# Designing a minibinder for a DUF721 domain protein from Bacteroidales

The site on this DUF721 domain-containing protein from Bacteroidales poses a mixed chemical problem. Its largely helical surface combines hydrophobic side chains with an acidic patch and a basic one, so a binder must cover nonpolar surface while accommodating charges of both signs.

Target sequence: MKRFNTEGISDILGKFLREEGLEIPLLEHRALRAWPEVMGQAIARYTSDLRIRNGILYVKVSSAPLRQNLQMAHKSIADKINNHVGSHVLTDVRMV

Starting binder: MTDEEIARAIIRLLVEDLGDNEPLLEEVYRRLVARVFKGNPRFAEILKRAYPEARREWEARKANQ

Predicted structure:
Amino acid sequence: MKRFNTEGISDILGKFLREEGLEIPLLEHRALRAWPEVMGQAIARYTSDLRIRNGILYVKVSSAPLRQNLQMAHKSIADKINNHVGSHVLTDVRMV
Amino acid sequence: MTDEEIARAIIRLLVEDLGDNEPLLEEVYRRLVARVFKGNPRFAEILKRAYPEARREWEARKANQ
Repeated sequence: MKRFNTEGISDILGKFLREEGLEIPLLEHRALRAWPEVMGQAIARYTSDLRIRNGILYVKVSSAPLRQNLQMAHKSIADKINNHVGSHVLTDVRMV
Repeated sequence: MTDEEIARAIIRLLVEDLGDNEPLLEEVYRRLVARVFKGNPRFAEILKRAYPEARREWEARKANQ
């Protein structure tokens, strides 16, 4: 039986997730969890109903001025989330 | 790392990452055990023992936040 180190464990899990078709759901979960860390708690408090569909993160924003400001930054926000996750999960972010 | 250390590390990584998404965590866990059981039933049993321990540890930490 072959023993594994920590780096080998991560590689085997990654291969397993890809083979089971579960890598994308996992990356999307991580992207959703990244939102408050990337945007900060002050902004996170005005946001809700986060969901990802077809690579697009949809965020309900309760403050109209904040929504407009975040919408202007949608590409930058997508890039920050992708960098935080370490993968190109999001193609866009849309404030609703 | 021993097989038990490896199994615990695998399960802890999954639970830390997915603990607040229980449907996805359960699906990943179930498929992992099934895949491992086909090739290494003994290691699958070690994974099964590690899972409830990691769930309890994660739940205890979340309760303290």

In the starting model, the binder's first helix runs from the target's F4, I9 and L13 to its L26, H29, R30 and R33. The second helix faces the target's F16, E19, E20, L22 and P25. All structures and effects on binding described here are computed rather than measured. Each variant changes the binder and is compared with the incumbent, the best design up to that point.

## 1. L24I

The L24I variant is predicted to bind far less strongly than the incumbent. The binder's L24, early in helix 2, packs against the target's P25, but with isoleucine there the binder has no reliable placement. Hydrophobicity is preserved, so moving the branch closer to the backbone may spoil the fit or the local helix.

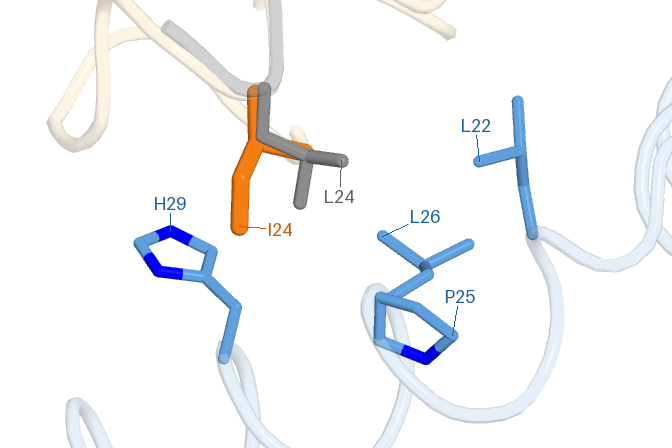
L24I near the target's L22, P25, L26 and H29, with the old side chain gray, the new one orange and target residues blue. Here and below, any dashes link polar atoms that lie close in one sampled model; the text goes by what most predictions agree on, which may be fewer bonds.

## 2. R31A

With R31A, predicted binding appears essentially unaffected. The binder's R31, in helix 2, lies against the target's E20 and L22, forming a salt bridge and a backbone hydrogen bond with E20. Alanine keeps only the packing against E20, which suggests that those polar bonds add little net benefit. The incumbent stays.

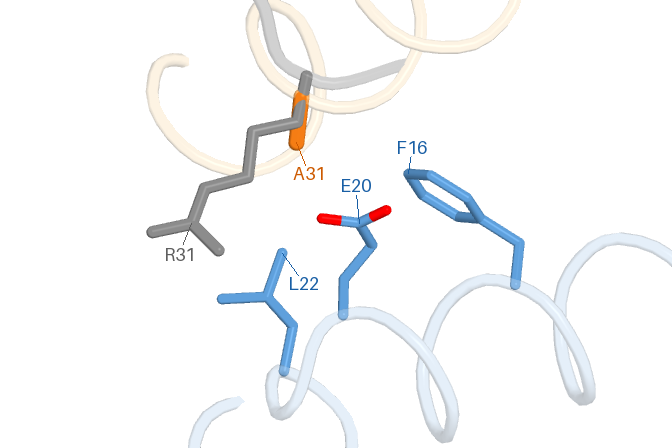
R31A beside the target's F16, E20 and L22.

## 3. R35K

The R35K complex is modelled as about as tight as the incumbent's. One turn further along helix 2, lysine does what arginine does, resting on the target's F16 and pairing with its E19 and E20. Both offer a flexible chain with a positive tip, which probably explains the tie. Arginine stays.

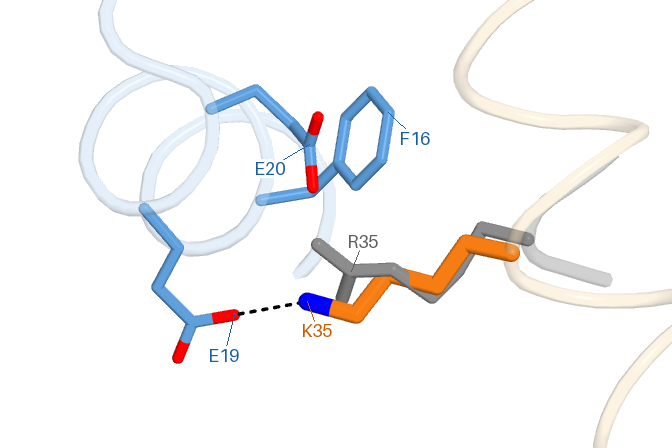
R35K with the target's F16, E19 and E20.

## 4. E27I

Against the incumbent, E27I likely wins on predicted binding. The binder's E27, in helix 2, only grazes the target's L22, whereas isoleucine packs against it, although the binder's V28 gives up its own contact there. A nonpolar side chain plausibly makes a better neighbor for leucine than a carboxylate does. E27I is carried forward.

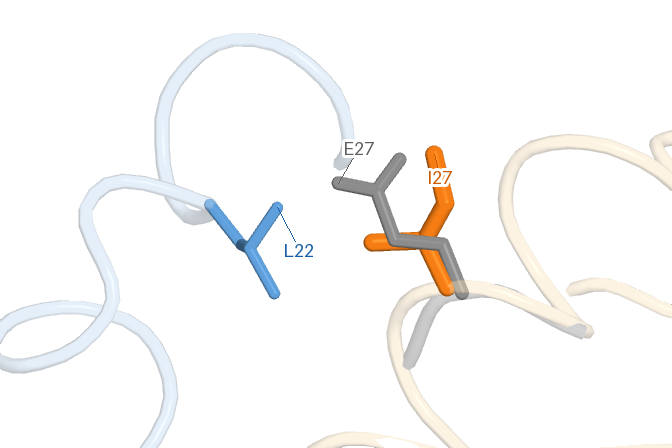
E27I next to the target's L22.

## 5. E16K+R35A

The pair E16K+R35A underperforms the incumbent in predicted binding. Binder position 16, in helix 1, hardly reaches the target's R33 with either charge. Alanine at 35 loses the salt bridges to the target's E19 and E20 and most of the contact with F16. Elsewhere, the binder's D20 loses a hydrogen bond to the target's H29, and the binder's R31 stops packing on the target's E20. Truncating position 35 is a plausible cause, but neither change is isolated, and both are dropped.

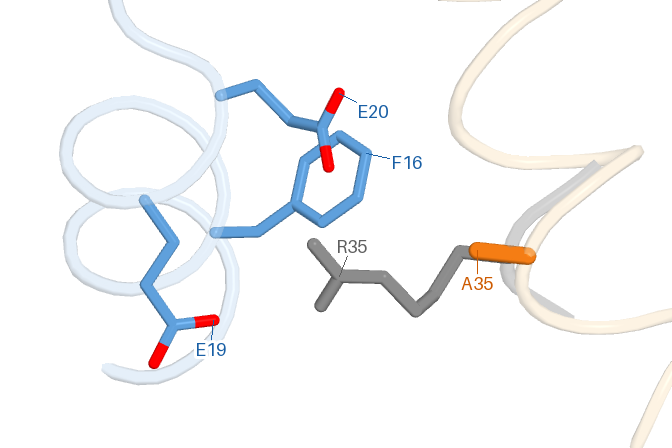
R35A with the target's F16, E19 and E20.

## 6. R31Y

For R31Y, the computed effect on binding is strongly unfavorable. Arginine's contacts with the target's E20 and L22 give way to a complex with no dependable arrangement. Since alanine is tolerated here, the trouble probably lies in accommodating a rigid ring more than in losing the charge.

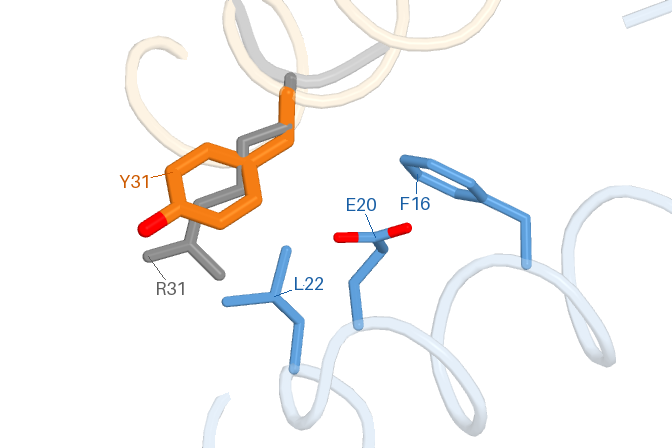
R31Y beside the target's F16, E20 and L22.

## 7. L24I+R35K

The L24I+R35K variant is expected to bind much less strongly than the incumbent. No trustworthy pose remains in which to follow the contacts with the target's P25, F16, E19 and E20. The earlier single changes point to L24I, which is just as damaging alone, while R35K alone is neutral.

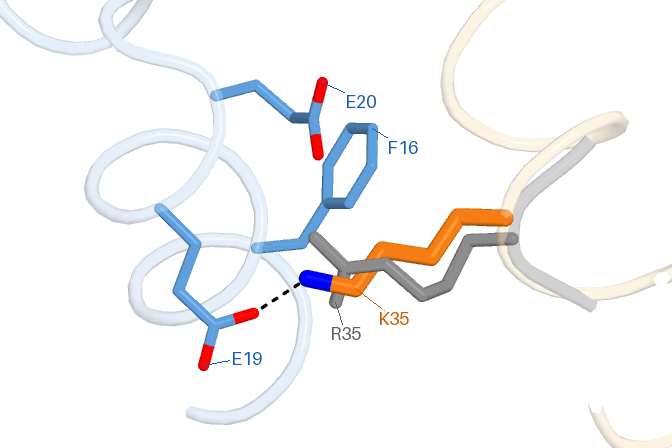
R35K, from the double variant, with the target's F16, E19 and E20.

## 8. L24Q

In the presence of L24Q, predicted binding appears greatly diminished. Glutamine puts a polar amide where leucine meets the ring of the target's P25, and the binder's placement becomes uncertain. Taken with isoleucine, this suggests that the position needs leucine's shape as well as its nonpolar character.

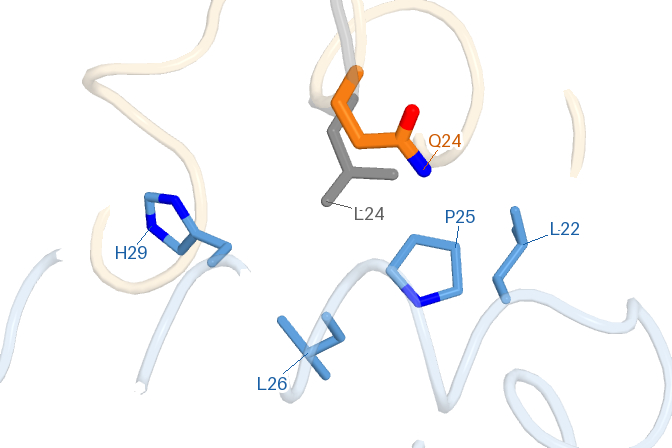
L24Q laid onto the earlier design's pose, near the target's L22, P25, L26 and H29.

## 9. L18Y+L24A

The L18Y+L24A complex is predicted to be far less tight than the incumbent's. The binder's L18, at the end of helix 1, normally packs on the target's L26 and H29, while L24 covers P25. Enlarging one leucine and shortening the other leaves no credible binding mode. Either change could be responsible, though the result fits the sensitivity already seen at position 24.

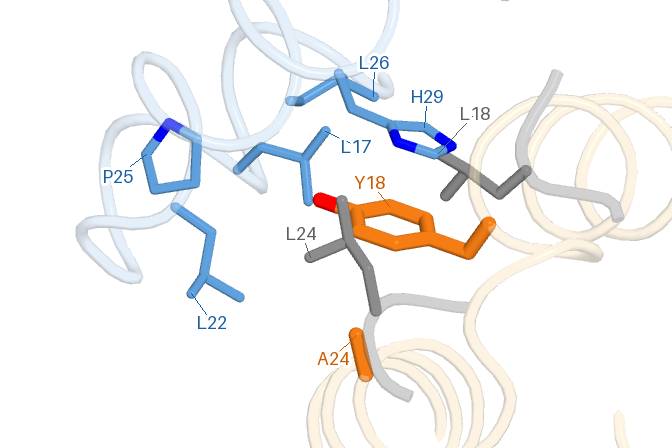
L18Y+L24A among the target's L17, L22, P25, L26 and H29.

## 10. I6Y+D20A

I6Y+D20A likely loses to the incumbent on predicted binding, and by a wide margin. The binder's I6, in helix 1, rests on the target's F4, and the binder's loop residue D20 hydrogen-bonds to the target's H29. The variant has no well-defined pose. Tyrosine may crowd the first contact, and alanine cannot make the side-chain bond of the second, but their effects cannot be separated.

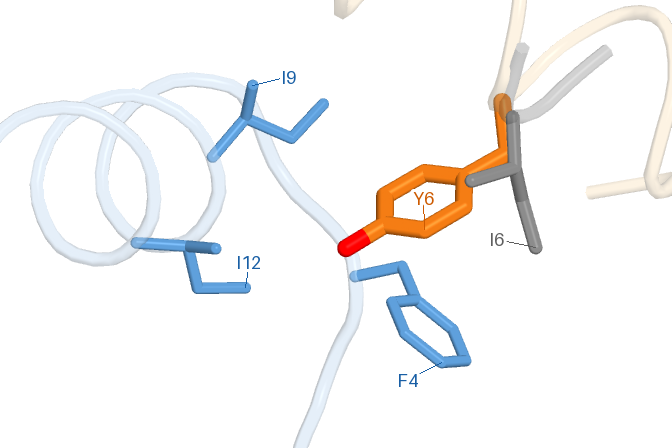
I6Y near the target's F4, I9 and I12.

## 11. L18H

L18H falls far short of the incumbent in computed binding. Leucine's packing against the target's L26 and H29 is replaced by an unreliable placement of the whole binder. Histidine is flatter and more polar, so this spot probably prefers an aliphatic side chain to a ring, a reading that also fits the variant containing L18Y.

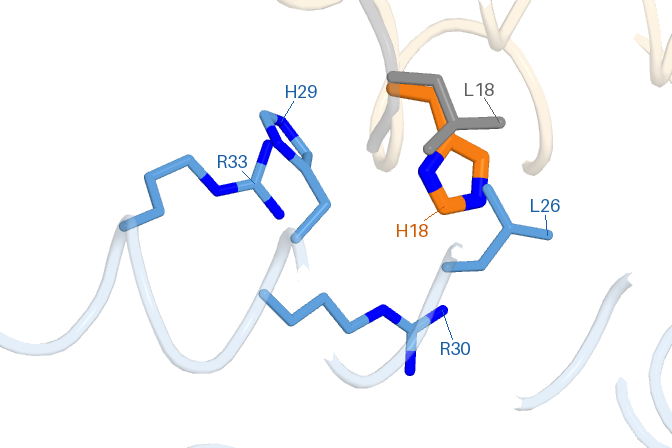
L18H facing the target's L26, H29, R30 and R33.

## 12. F43L

The predicted effect of F43L on binding is about neutral. The binder's F43, in helix 3, just brushes the target's M1, and leucine makes no lasting target contact. The binder's own M1 picks up the target's I9 without evident benefit. Position 43 seems peripheral, and phenylalanine stays.

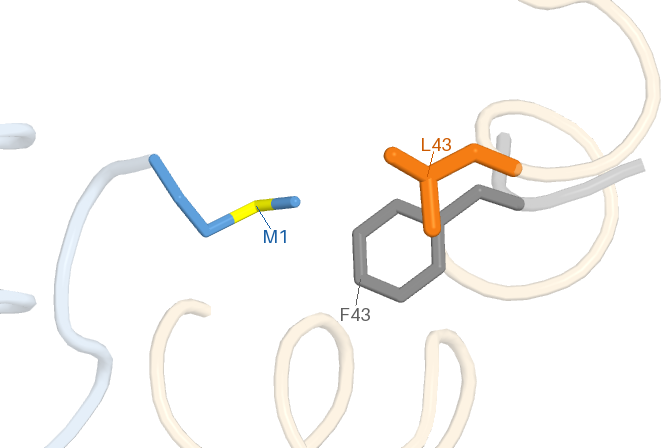
F43L near the target's M1.

## 13. R31L

The R31L variant is modelled as binding less strongly than the incumbent. Leucine loses arginine's hydrogen bond to the backbone of the target's E20 and only skims F16, E20 and L22. The binder's D20 also loses its bond to the target's H29. Alanine's tolerance argues against blaming arginine's missing bond alone; more likely, a bulky side chain without arginine's flexibility sits poorly here, as tyrosine also suggests.

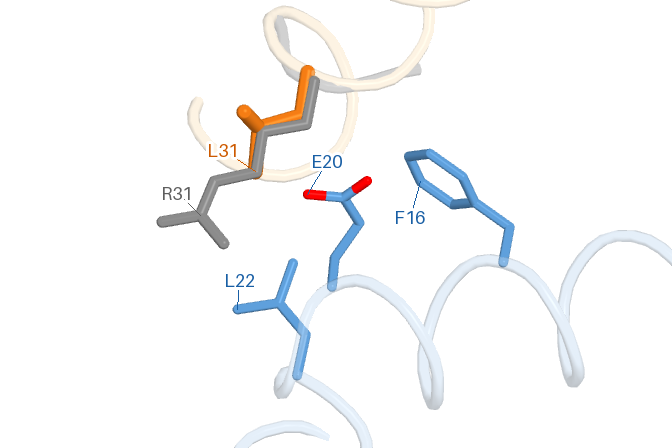
R31L beside the target's F16, E20 and L22.

## 14. R35W

With R35W, predicted binding appears enhanced. Tryptophan gives up the salt bridges but spreads across the target's I12, K15, F16, E19 and E20, and hydrogen-bonds to E19. Its broad ring buries nonpolar surface while still offering a hydrogen-bond donor, which apparently outweighs charge pairing. That fits the tie with lysine and the decline in the variant containing alanine.

Other contacts shift too. The binder's I6, L24 and V28 gain the target's I9, H29 and F16, respectively, while I27 leaves the target's L22 and V28 leaves its L17. R35W joins E27I in the incumbent.

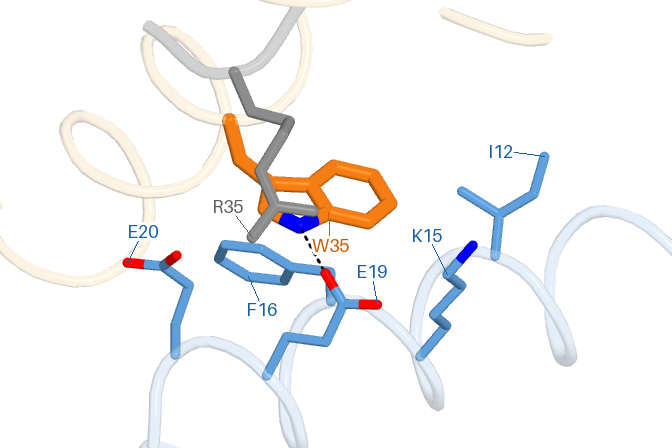
R35W with the target's I12, K15, F16, E19 and E20.

## 15. I10M+D17E

The I10M+D17E complex is computed to be tighter than the incumbent's. Both changes lie in helix 1. Methionine keeps isoleucine's packing on the target's I9 and L13. Glutamate keeps aspartate's salt bridges to the target's R30 and R33, backbone hydrogen bonds with H29 and R33, and packing on R30, and it also reaches L26. The binder's L13 and L32 both gain contact with the target's L13. A longer acid and a more flexible hydrophobe may let the helices settle closer, but neither can be credited alone. Both are carried forward.

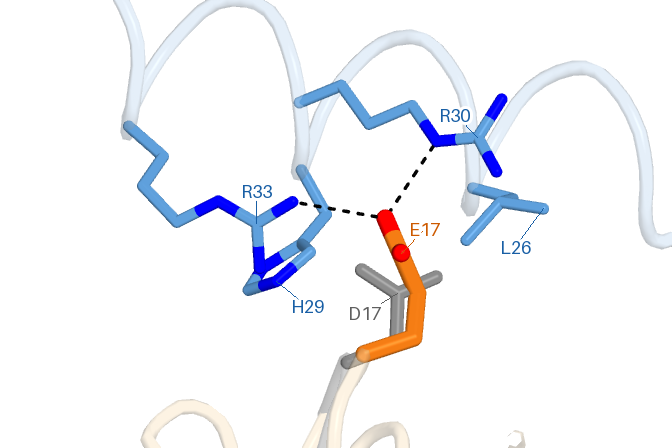
D17E facing the target's L26, H29, R30 and R33.

## 16. A9V+F43M

Against the incumbent, A9V+F43M likely ties on predicted binding. Valine in helix 1 turns a glancing contact with the target's I9 into packing, while position 43 has no persistent target contact before or after. The binder's M1 and M10 also gain the target's F4 and I12, respectively. The contacts do not explain why this brings no advantage, and neither change is kept.

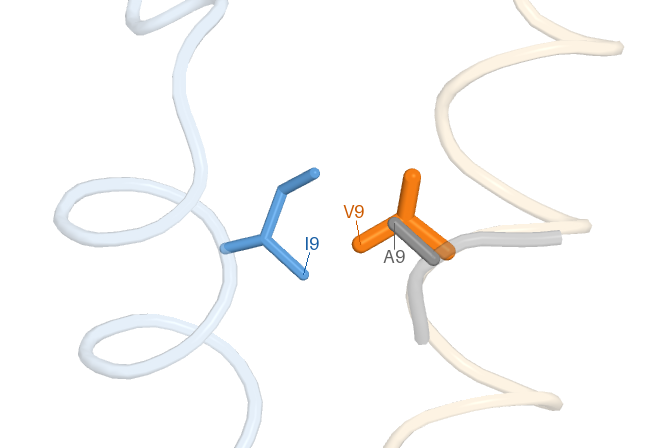
A9V next to the target's I9.

## 17. L14I

L14I roughly matches the incumbent in expected binding. Leucine at this helix 1 position has no stable target contact, whereas isoleucine packs on the target's L13. The binder's V28 meanwhile loses the target's L22, so gain and loss may cancel. Leucine stays.

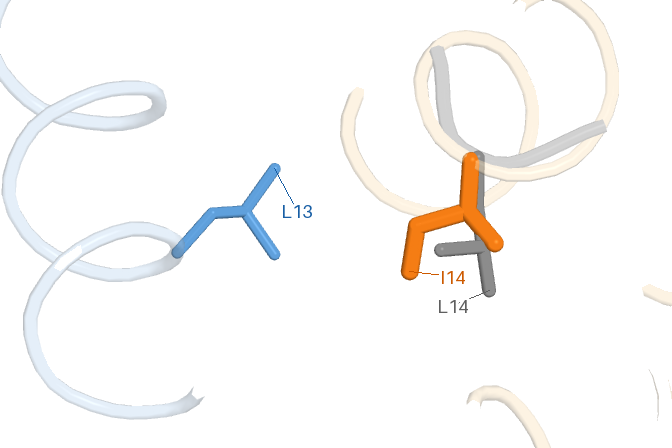
L14I next to the target's L13.

## 18. L14I+N40D

For L14I+N40D, the computed verdict on binding is neutral. The binder again gains the target's L13 through I14 and loses its L22 through V28. In a binder loop, N40 scarcely meets the target's M1, and aspartate makes no regular contact. Comparison with L14I alone suggests that the added charge matters little. Neither change is adopted.

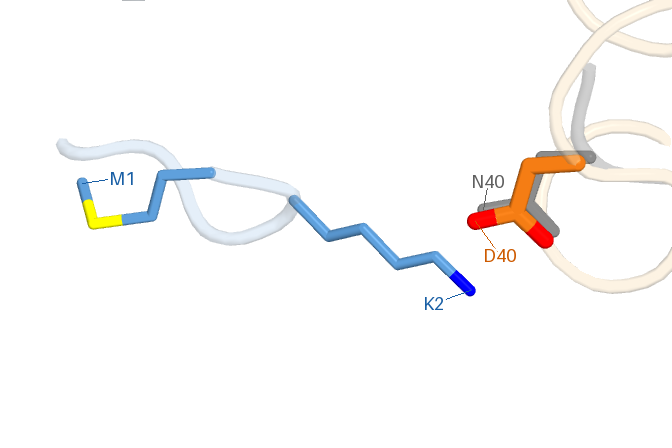
N40D near the target's M1 and K2.

## 19. A9V

The A9V variant is predicted to bind about as strongly as the incumbent. Valine again packs on the target's I9, which alanine only grazes. The binder's I6 and M10 already cover that residue, so further packing may be redundant. Alanine stays.

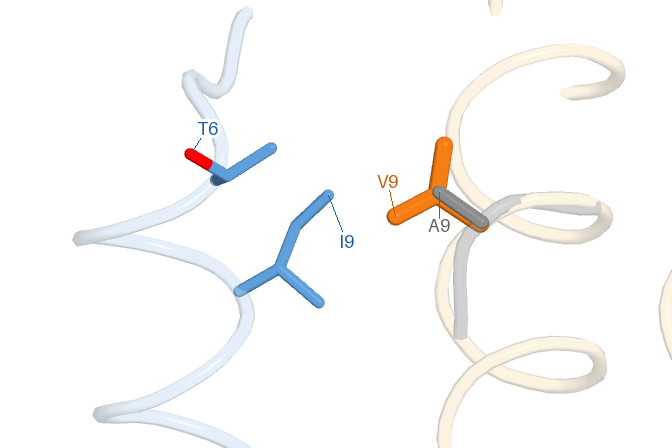
A9V near the target's T6 and I9.

## What this target wants from a binder

The best design carries I10M+D17E+E27I+R35W. Its predicted binding is far better than that of the start, and its interface is modelled with confidence.

Final binder: MTDEEIARAMIRLLVEELGDNEPLLEIVYRRLVAWVFKGNPRFAEILKRAYPEARREWEARKANQ

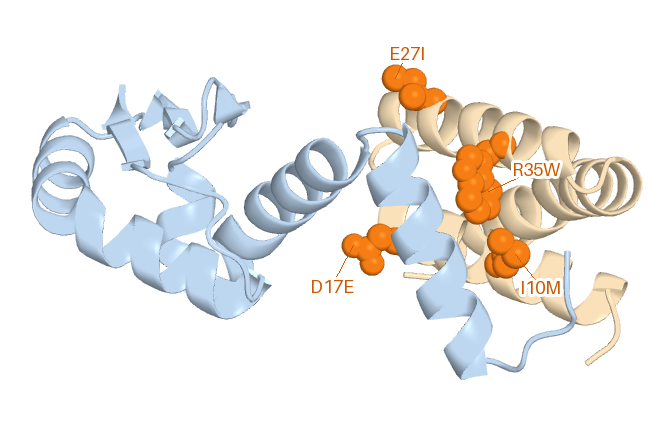
The whole final complex, with the target pale blue, the binder pale orange and the side chains that differ from the start as orange spheres.

The predictions favor leucine at binder positions 18 and 24, against the target's P25, L26 and H29, with the binder's N21 hydrogen-bonding to H29 nearby. Every variant that replaces either leucine loses its defined pose, even when the replacement is isoleucine.

At the target's acidic patch, they favor tryptophan at binder position 35 over a positive charge, covering F16 and its neighbors while bonding to E19. Position 31 accepts arginine or alanine, but leucine and especially tyrosine are best avoided. At the basic patch, the favored design keeps an acid at position 17 opposite the target's R30 and R33, with glutamate supported only in combination with M10.

Nonpolar side chains at binder positions 6, 10, 13, 28 and 32 complete the interface along the target's F4, I9, L13, F16 and L22. Isoleucine is favored over glutamate at 27, although its direct contact does not persist in the final model. The changes tried at 9, 14, 40 and 43 bring no predicted gain, even where they add packing.